The target is a thioredoxin-like fold domain-containing protein from Paenibacillus.

Target sequence: MHSVQEEKDHRRFLKQTIEHFKLGNYFPEELILLAKSDPVSFEWMRHTEHGTIVFLMSTGCSACNMDYAVSFMNSQPGFNYCILFEGSRESVEELRSELNPQVRIHRCETAKLQAQLNVNAVPYAIVLNKVGQAVGADIFDKIANLNRAAAPLIRVYHNLNPDK

Starting binder sequence: DLEDLTLEQLFKLLDRLNRLFIDEGEKVALNPGINIERFKRISEAYFYTQGYIQFLQRLKRAAQ

All structures described here are computed models of the binder with its target, and the binding outcomes are predictions drawn from them, not measurements.

## Mutant 1: I22A and I36V

In the starting binder, Ile22 of helix 1 rests against target Ala151 and Arg155, while Ile36, in the loop between the helices, lies on target Gly24. With both shortened, the mutant is predicted to bind more tightly and becomes the incumbent, the design on which further swaps are made. Val36 keeps the glycine contact, whereas Ala22 only grazes target Pro152 and Arg155. These contacts do not explain the gain.

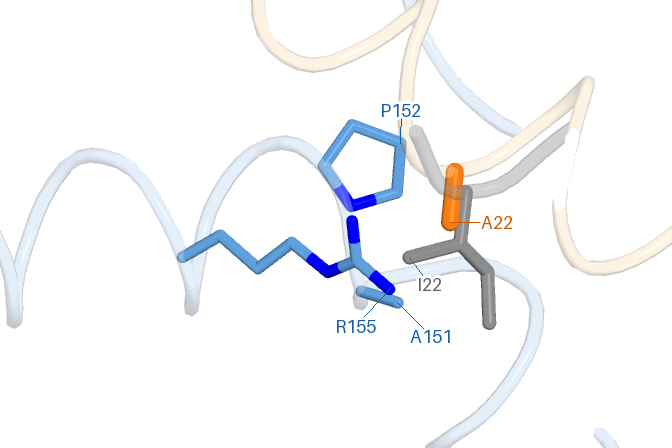
I22A beside target Ala151, Pro152 and Arg155, with the old side chain in gray, the new one in orange and target residues in blue. Only one of the repeated predictions is pictured each time, with dashes for its possible hydrogen bonds; the text counts only contacts that most of the models share.

## Mutant 2: E26D and F39L

Binder Glu26, in helix 1, forms a salt bridge with target Arg155, lies against it and hydrogen-bonds to Asn159. Binder Phe39, in helix 2, covers target Leu23 and Val135. Predicted binding is far worse, and the incumbent stays. Asp26 retains only the salt bridge and Leu39 only the Leu23 contact, suggesting that charge and hydrophobicity are not enough when reach is lost.

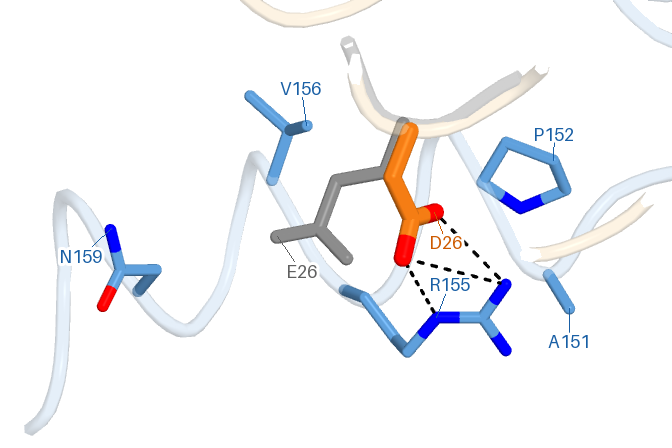
E26D with target Arg155, Val156 and Asn159.

## Mutant 3: F47L and Y52W

Two aromatic residues of helix 2 change: Phe47, which contacts target His20 and Leu23, and Tyr52, which contacts target Phe13. This mutant is predicted to bind much more weakly and is dropped. Leu47 reaches His20 alone, and Trp52 leaves Phe13 and merely brushes target His10. Either loss of hydrophobic packing could be responsible.

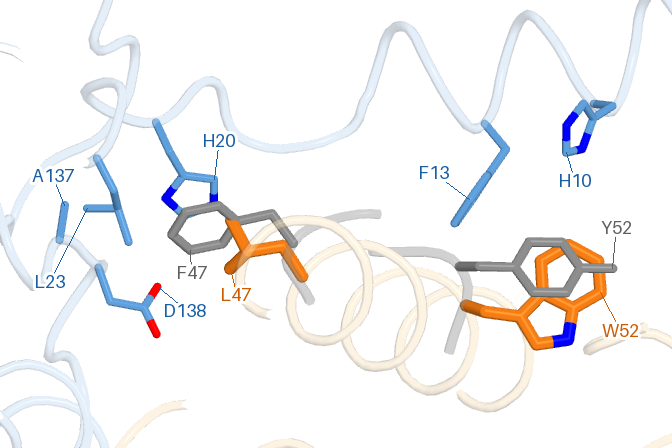
F47L and Y52W near target His10, Phe13, His20 and Leu23.

## Mutant 4: A29Q and Y46V

The small Ala29 of helix 1 sits against target Val135 and Val156, and Tyr46 of helix 2 lightly touches target Arg148. The pair is predicted to bind far worse and is not kept. Gln29 meets target Asn129, Leu153 and Val156 and hydrogen-bonds to the backbone of target His50, but binder Val28 loses its backbone hydrogen bond to Asn129. Glutamine may crowd this site, although Val46, which has no lasting contact, could also contribute.

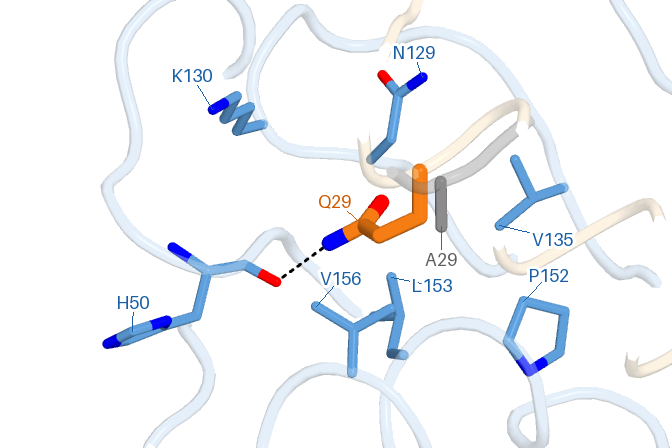
A29Q among target His50, Asn129, Val135, Leu153 and Val156.

## Mutant 5: N18H and A22I

On helix 1, Asn18 lies against target Arg148, and Ala22 skims target Pro152 and Arg155. The model predicts weaker binding, so the incumbent stands. Ile22 regains its packing with target Ala151 and Arg155, and His18 remains on Arg148, while binder Ala29 loses target Val135. The bulkier histidine may fit poorly beside the arginine, but its effect is not isolated.

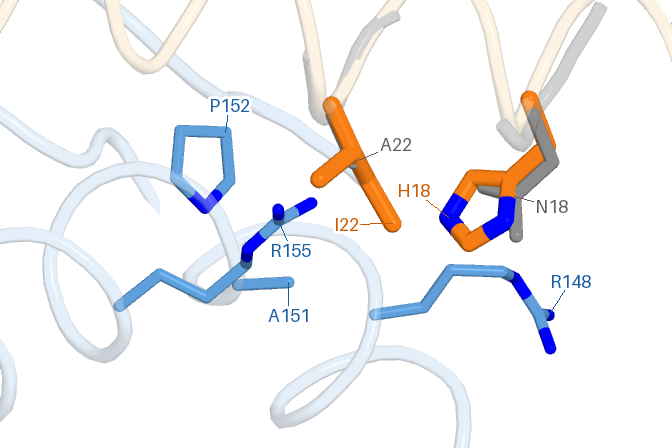
A22I and N18H with target Arg148, Ala151 and Arg155.

## Mutant 6: V36E and F47T

Loop residue Val36 touches target Gly24, and binder Phe47 spans target His20 and Leu23. With polar replacements at both, the binder is predicted to bind far more weakly, and neither is retained. Glu36 hydrogen-bonds to target Gln133, but Thr47 makes no stable contact. The new bond probably cannot repay the lost nonpolar packing.

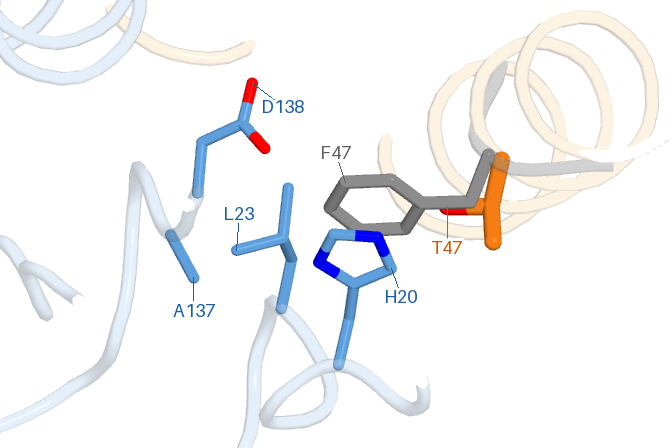
F47T beside target His20 and Leu23.

## Mutant 7: A22I and L59E

Binder Ala22 has only glancing contact with target Pro152 and Arg155, while Leu59, late in helix 2, rests on target Asp9. The mutant is predicted to bind better, and both swaps enter the incumbent. Ile22 again lies along target Ala151 and Arg155, and Glu59 forms a salt bridge with target Arg12, despite the nearby negative charge of Asp9. The packing, the ion pair or both may supply the gain.

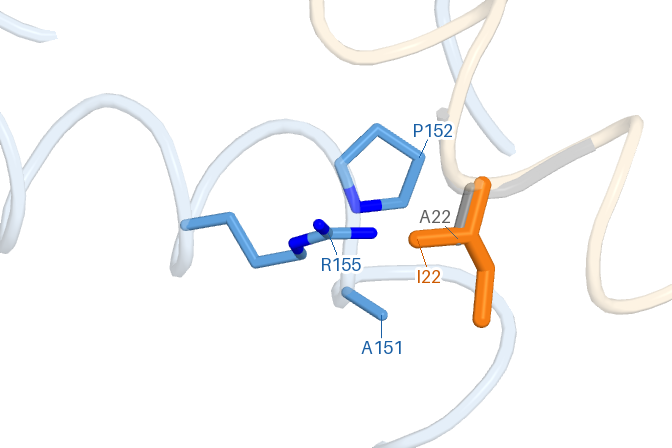
A22I against target Ala151, Pro152 and Arg155.

## Mutant 8: E3Y and E44D

Near the binder's N-terminus, Glu3 touches target His2 and hydrogen-bonds to His10, whereas Glu44 of helix 2 has no consistent partner. Predicted binding is about the same, and the incumbent is retained. Tyr3 preserves the hydrogen bond, and Asp44 gains a salt bridge with target Lys22. Such an ion pair may be worth little where water competes for both charges.

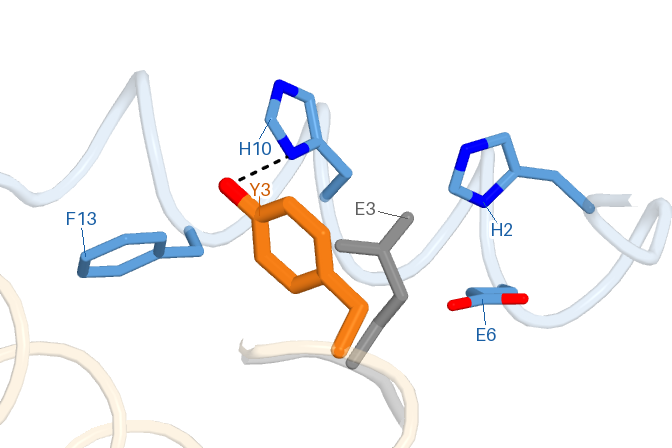
E3Y with target His2, Glu6, His10 and Phe13.

## Mutant 9: V36N and F39I

Binder Val36 and Phe39 both contact target Gly24, and the ring also covers target Leu23 and Val135. Much weaker binding is predicted, so the swaps are discarded. Asn36 disengages, Ile39 holds only Leu23, and binder Phe21, Ala29 and Phe47 also lose packing. The resemblance to mutant 2 suggests that Phe39 helps seat the surrounding interface, though it is never changed alone.

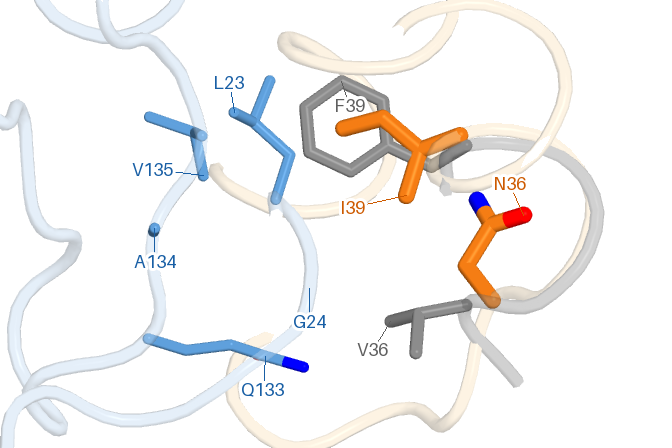
F39I and V36N near target Leu23, Gly24 and Val135.

## Mutant 10: E26Y and V28Y

In helix 1, Glu26 engages target Arg155 and Asn159, while Val28 contacts target Gln133 and Val135 and bonds through its backbone to Asn129. The double tyrosine mutant is predicted to bind far worse and is set aside. Tyr26 lies on target Arg155 and Val156, and Tyr28 hydrogen-bonds to Gln133. However, the Glu26 salt bridge is gone and binder Ala29 loses target Val135 and Val156, so the large rings may prop the helix away.

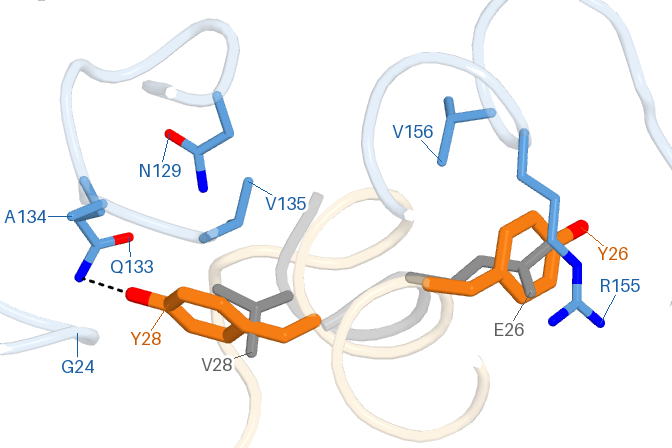
V28Y and E26Y with target Gln133, Val135, Arg155 and Val156.

## Mutant 11: F21Y and V36E

Phe21 of helix 1 nestles against target Leu23 and Pro152, and binder Val36 against target Gly24. This combination is predicted to bind more weakly, leaving the incumbent in place. Tyr21 adds hydrogen bonds to the backbone of target Val135 and Ala149, while Glu36 finds no stable partner. Burying the hydroxyl may cost more than those bonds return, or the lost valine contact may be to blame.

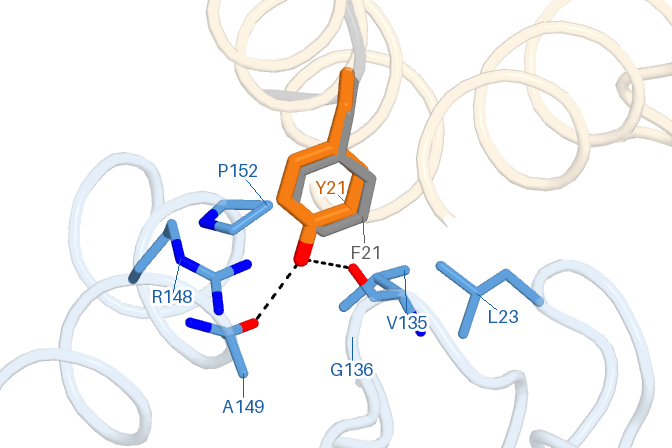
F21Y among target Leu23, Val135, Ala149 and Pro152.

## Mutant 12: S43A and E59L

On helix 2, Ser43 touches target Leu23, and Glu59 pairs with target Arg12 close to Asp9. The prediction is essentially unchanged, and the swaps are not adopted. Ala43 keeps the leucine contact, while Leu59 only brushes Arg12. Removing an attraction and a repulsion together may roughly cancel, which cautions against crediting Glu59 alone for mutant 7.

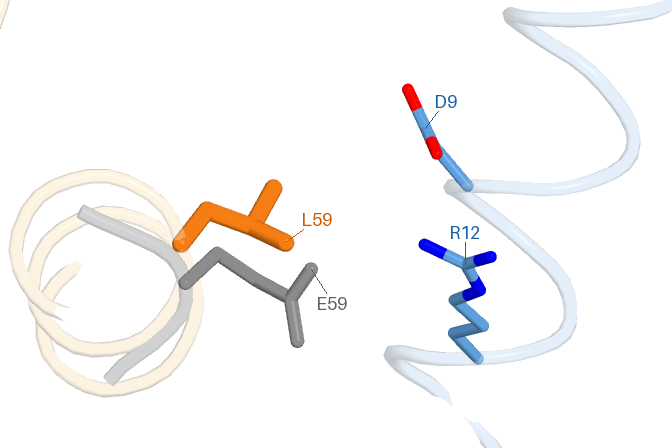
E59L beside target Asp9 and Arg12.

## Mutant 13: V36Y and F47N

The binder exchanges Val36, on target Gly24, and Phe47, on target His20 and Leu23. It is predicted to bind much worse, and the incumbent holds. Tyr36 turns to target Gln133, Asn47 keeps only His20, and binder Lys40 loses target Gly24 and Asn25. Every replacement of Phe47 gives up Leu23 and accompanies a large predicted loss, which implicates the ring despite the companion swaps.

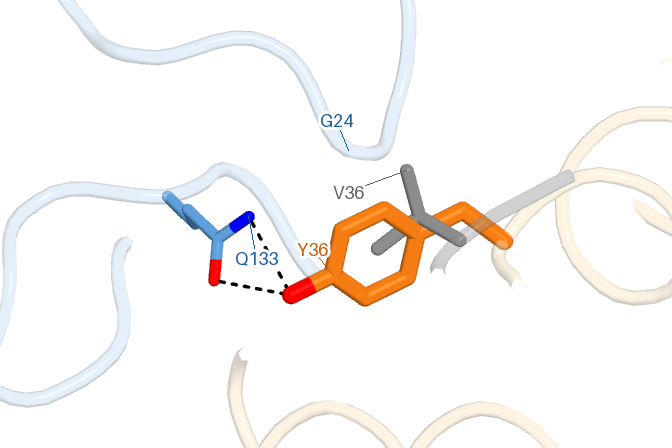
V36Y with target Gly24 and Gln133.

## Mutant 14: F21M and L30N

Both positions belong to helix 1, where Phe21 contacts target Leu23 and Pro152, and Leu30 contacts target Val156. Tighter binding is predicted, and this mutant becomes the incumbent. Met21 keeps Leu23, Asn30 keeps Val156, and binder Ile22 takes over the contact with Pro152. Flexible methionine may let the helix settle differently, but the contributions of the two swaps cannot be separated.

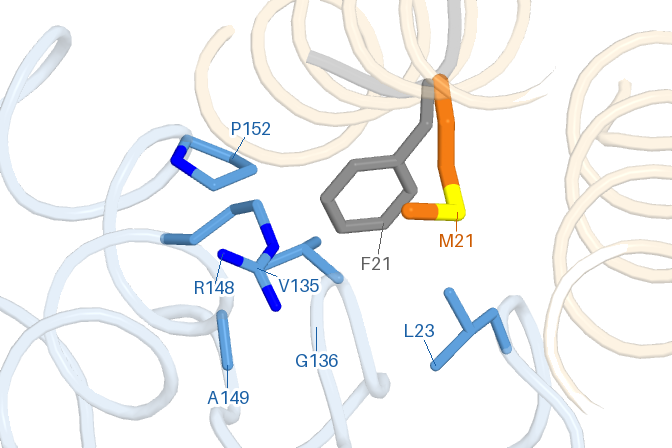
F21M among target Leu23, Val135 and Pro152.

## Mutant 15: Y48K and F55Y

Tyr48 and Phe55 of helix 2 both lie against target Phe13, with Phe55 also reaching target Asp9 and Arg12. The mutant is predicted to bind about as well as the incumbent, which stays. Lys48 has no persistent contact, and Tyr55 just grazes target Gln16. The original packing therefore seems to contribute little.

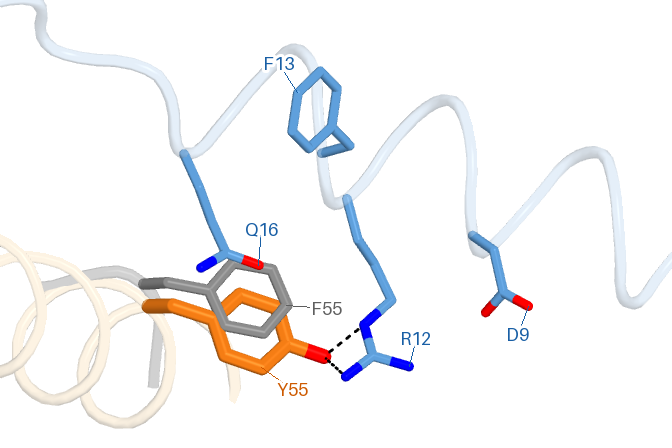
F55Y near target Asp9, Arg12, Phe13 and Gln16.

## Mutant 16: N18D and Y52F

Binder Asn18 rests on target Arg148, and binder Tyr52 on target Phe13. Predicted binding hardly moves, and neither swap is carried forward. Both contacts survive, and Asp18 adds a salt bridge with Arg148, perhaps offset by the cost of desolvating its charge. The hydroxyl of Tyr52 appears dispensable.

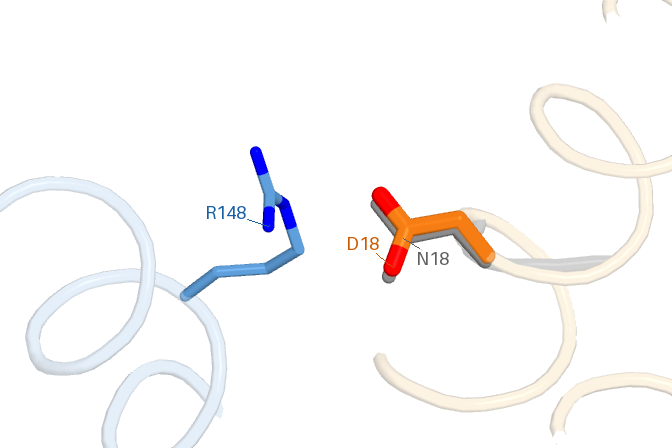
N18D beside target Arg148.

## Mutant 17: E3D and I22E

Binder Glu3 now scarcely reaches target His10, while binder Ile22 contacts target Ala151, Pro152 and Arg155. The prediction is level with the incumbent, which is kept. Asp3 has no steady partner, and Glu22 lies on Ala151 and Arg155, forming a salt bridge with the latter. That ion pair may compensate for reduced hydrophobic contact.

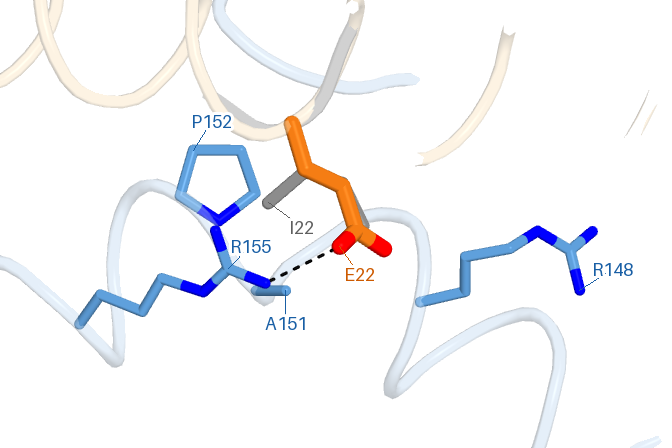
I22E with target Ala151, Pro152 and Arg155.

## Mutant 18: Y48K and R58F

In helix 2, Tyr48 contacts target Phe13, and Arg58 lightly touches target Gln16. No appreciable change in binding is predicted, so the incumbent remains. Lys48 only skims Phe13, while Phe58 settles against Gln16. Together with mutant 15, this suggests that position 48 does not need a ring.

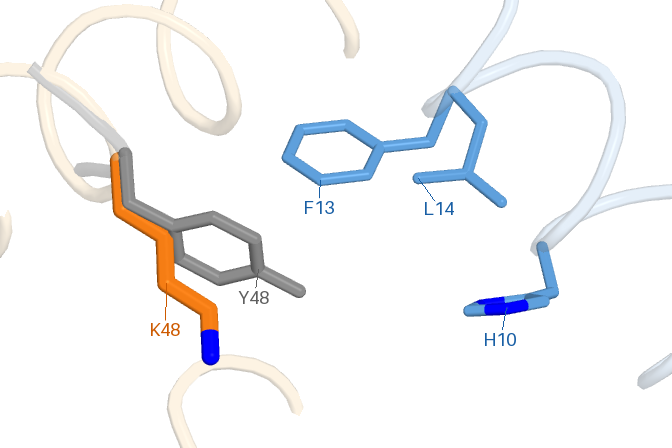
Y48K near target His10, Phe13 and Leu14.

## The final design and the target's preferences

The best design overall is mutant 14, which is predicted to bind far more tightly than the start and has a confidently modeled interface. It carries F21M, L30N, I36V and L59E, with position 22 restored to isoleucine.

Final binder sequence: DLEDLTLEQLFKLLDRLNRLMIDEGEKVANNPGINVERFKRISEAYFYTQGYIQFLQREKRAAQ

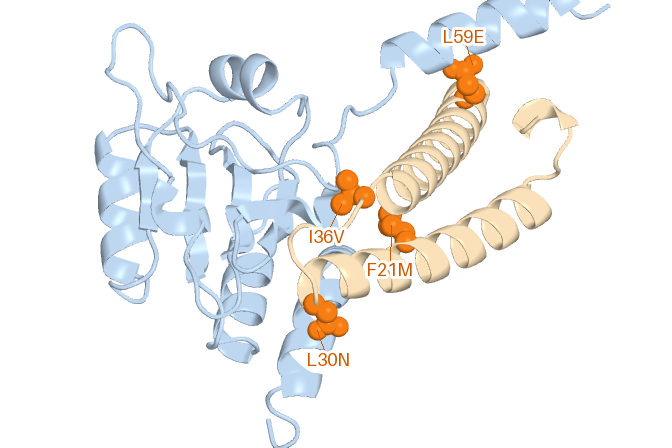
The final complex, with the target in pale blue, the binder in pale orange and side chains that differ from the start as orange spheres.

Because the swaps come in pairs, preferences at single positions remain inferences. The predictions chiefly favor hydrophobic cover for target Leu23, Gly24 and Val135, supplied by phenylalanine at binder positions 39 and 47, methionine at 21 and compact valines at 28 and 36. Along the target helix bearing Arg155 and Val156, they favor a full-length glutamate at binder position 26 and a small alanine at 29, with asparagine accepted at 30. Binder positions 3, 22, 48, 55 and 59 are more permissive, and 52 accepts tyrosine or phenylalanine.

The predictions disfavor smaller or polar replacements for binder Phe39 and Phe47, bulky side chains at 26, 28 and 29, and polar or large ones at 36. On this target, an added hydrogen bond or salt bridge is seldom predicted to help, least of all when it comes at the expense of the central hydrophobic packing.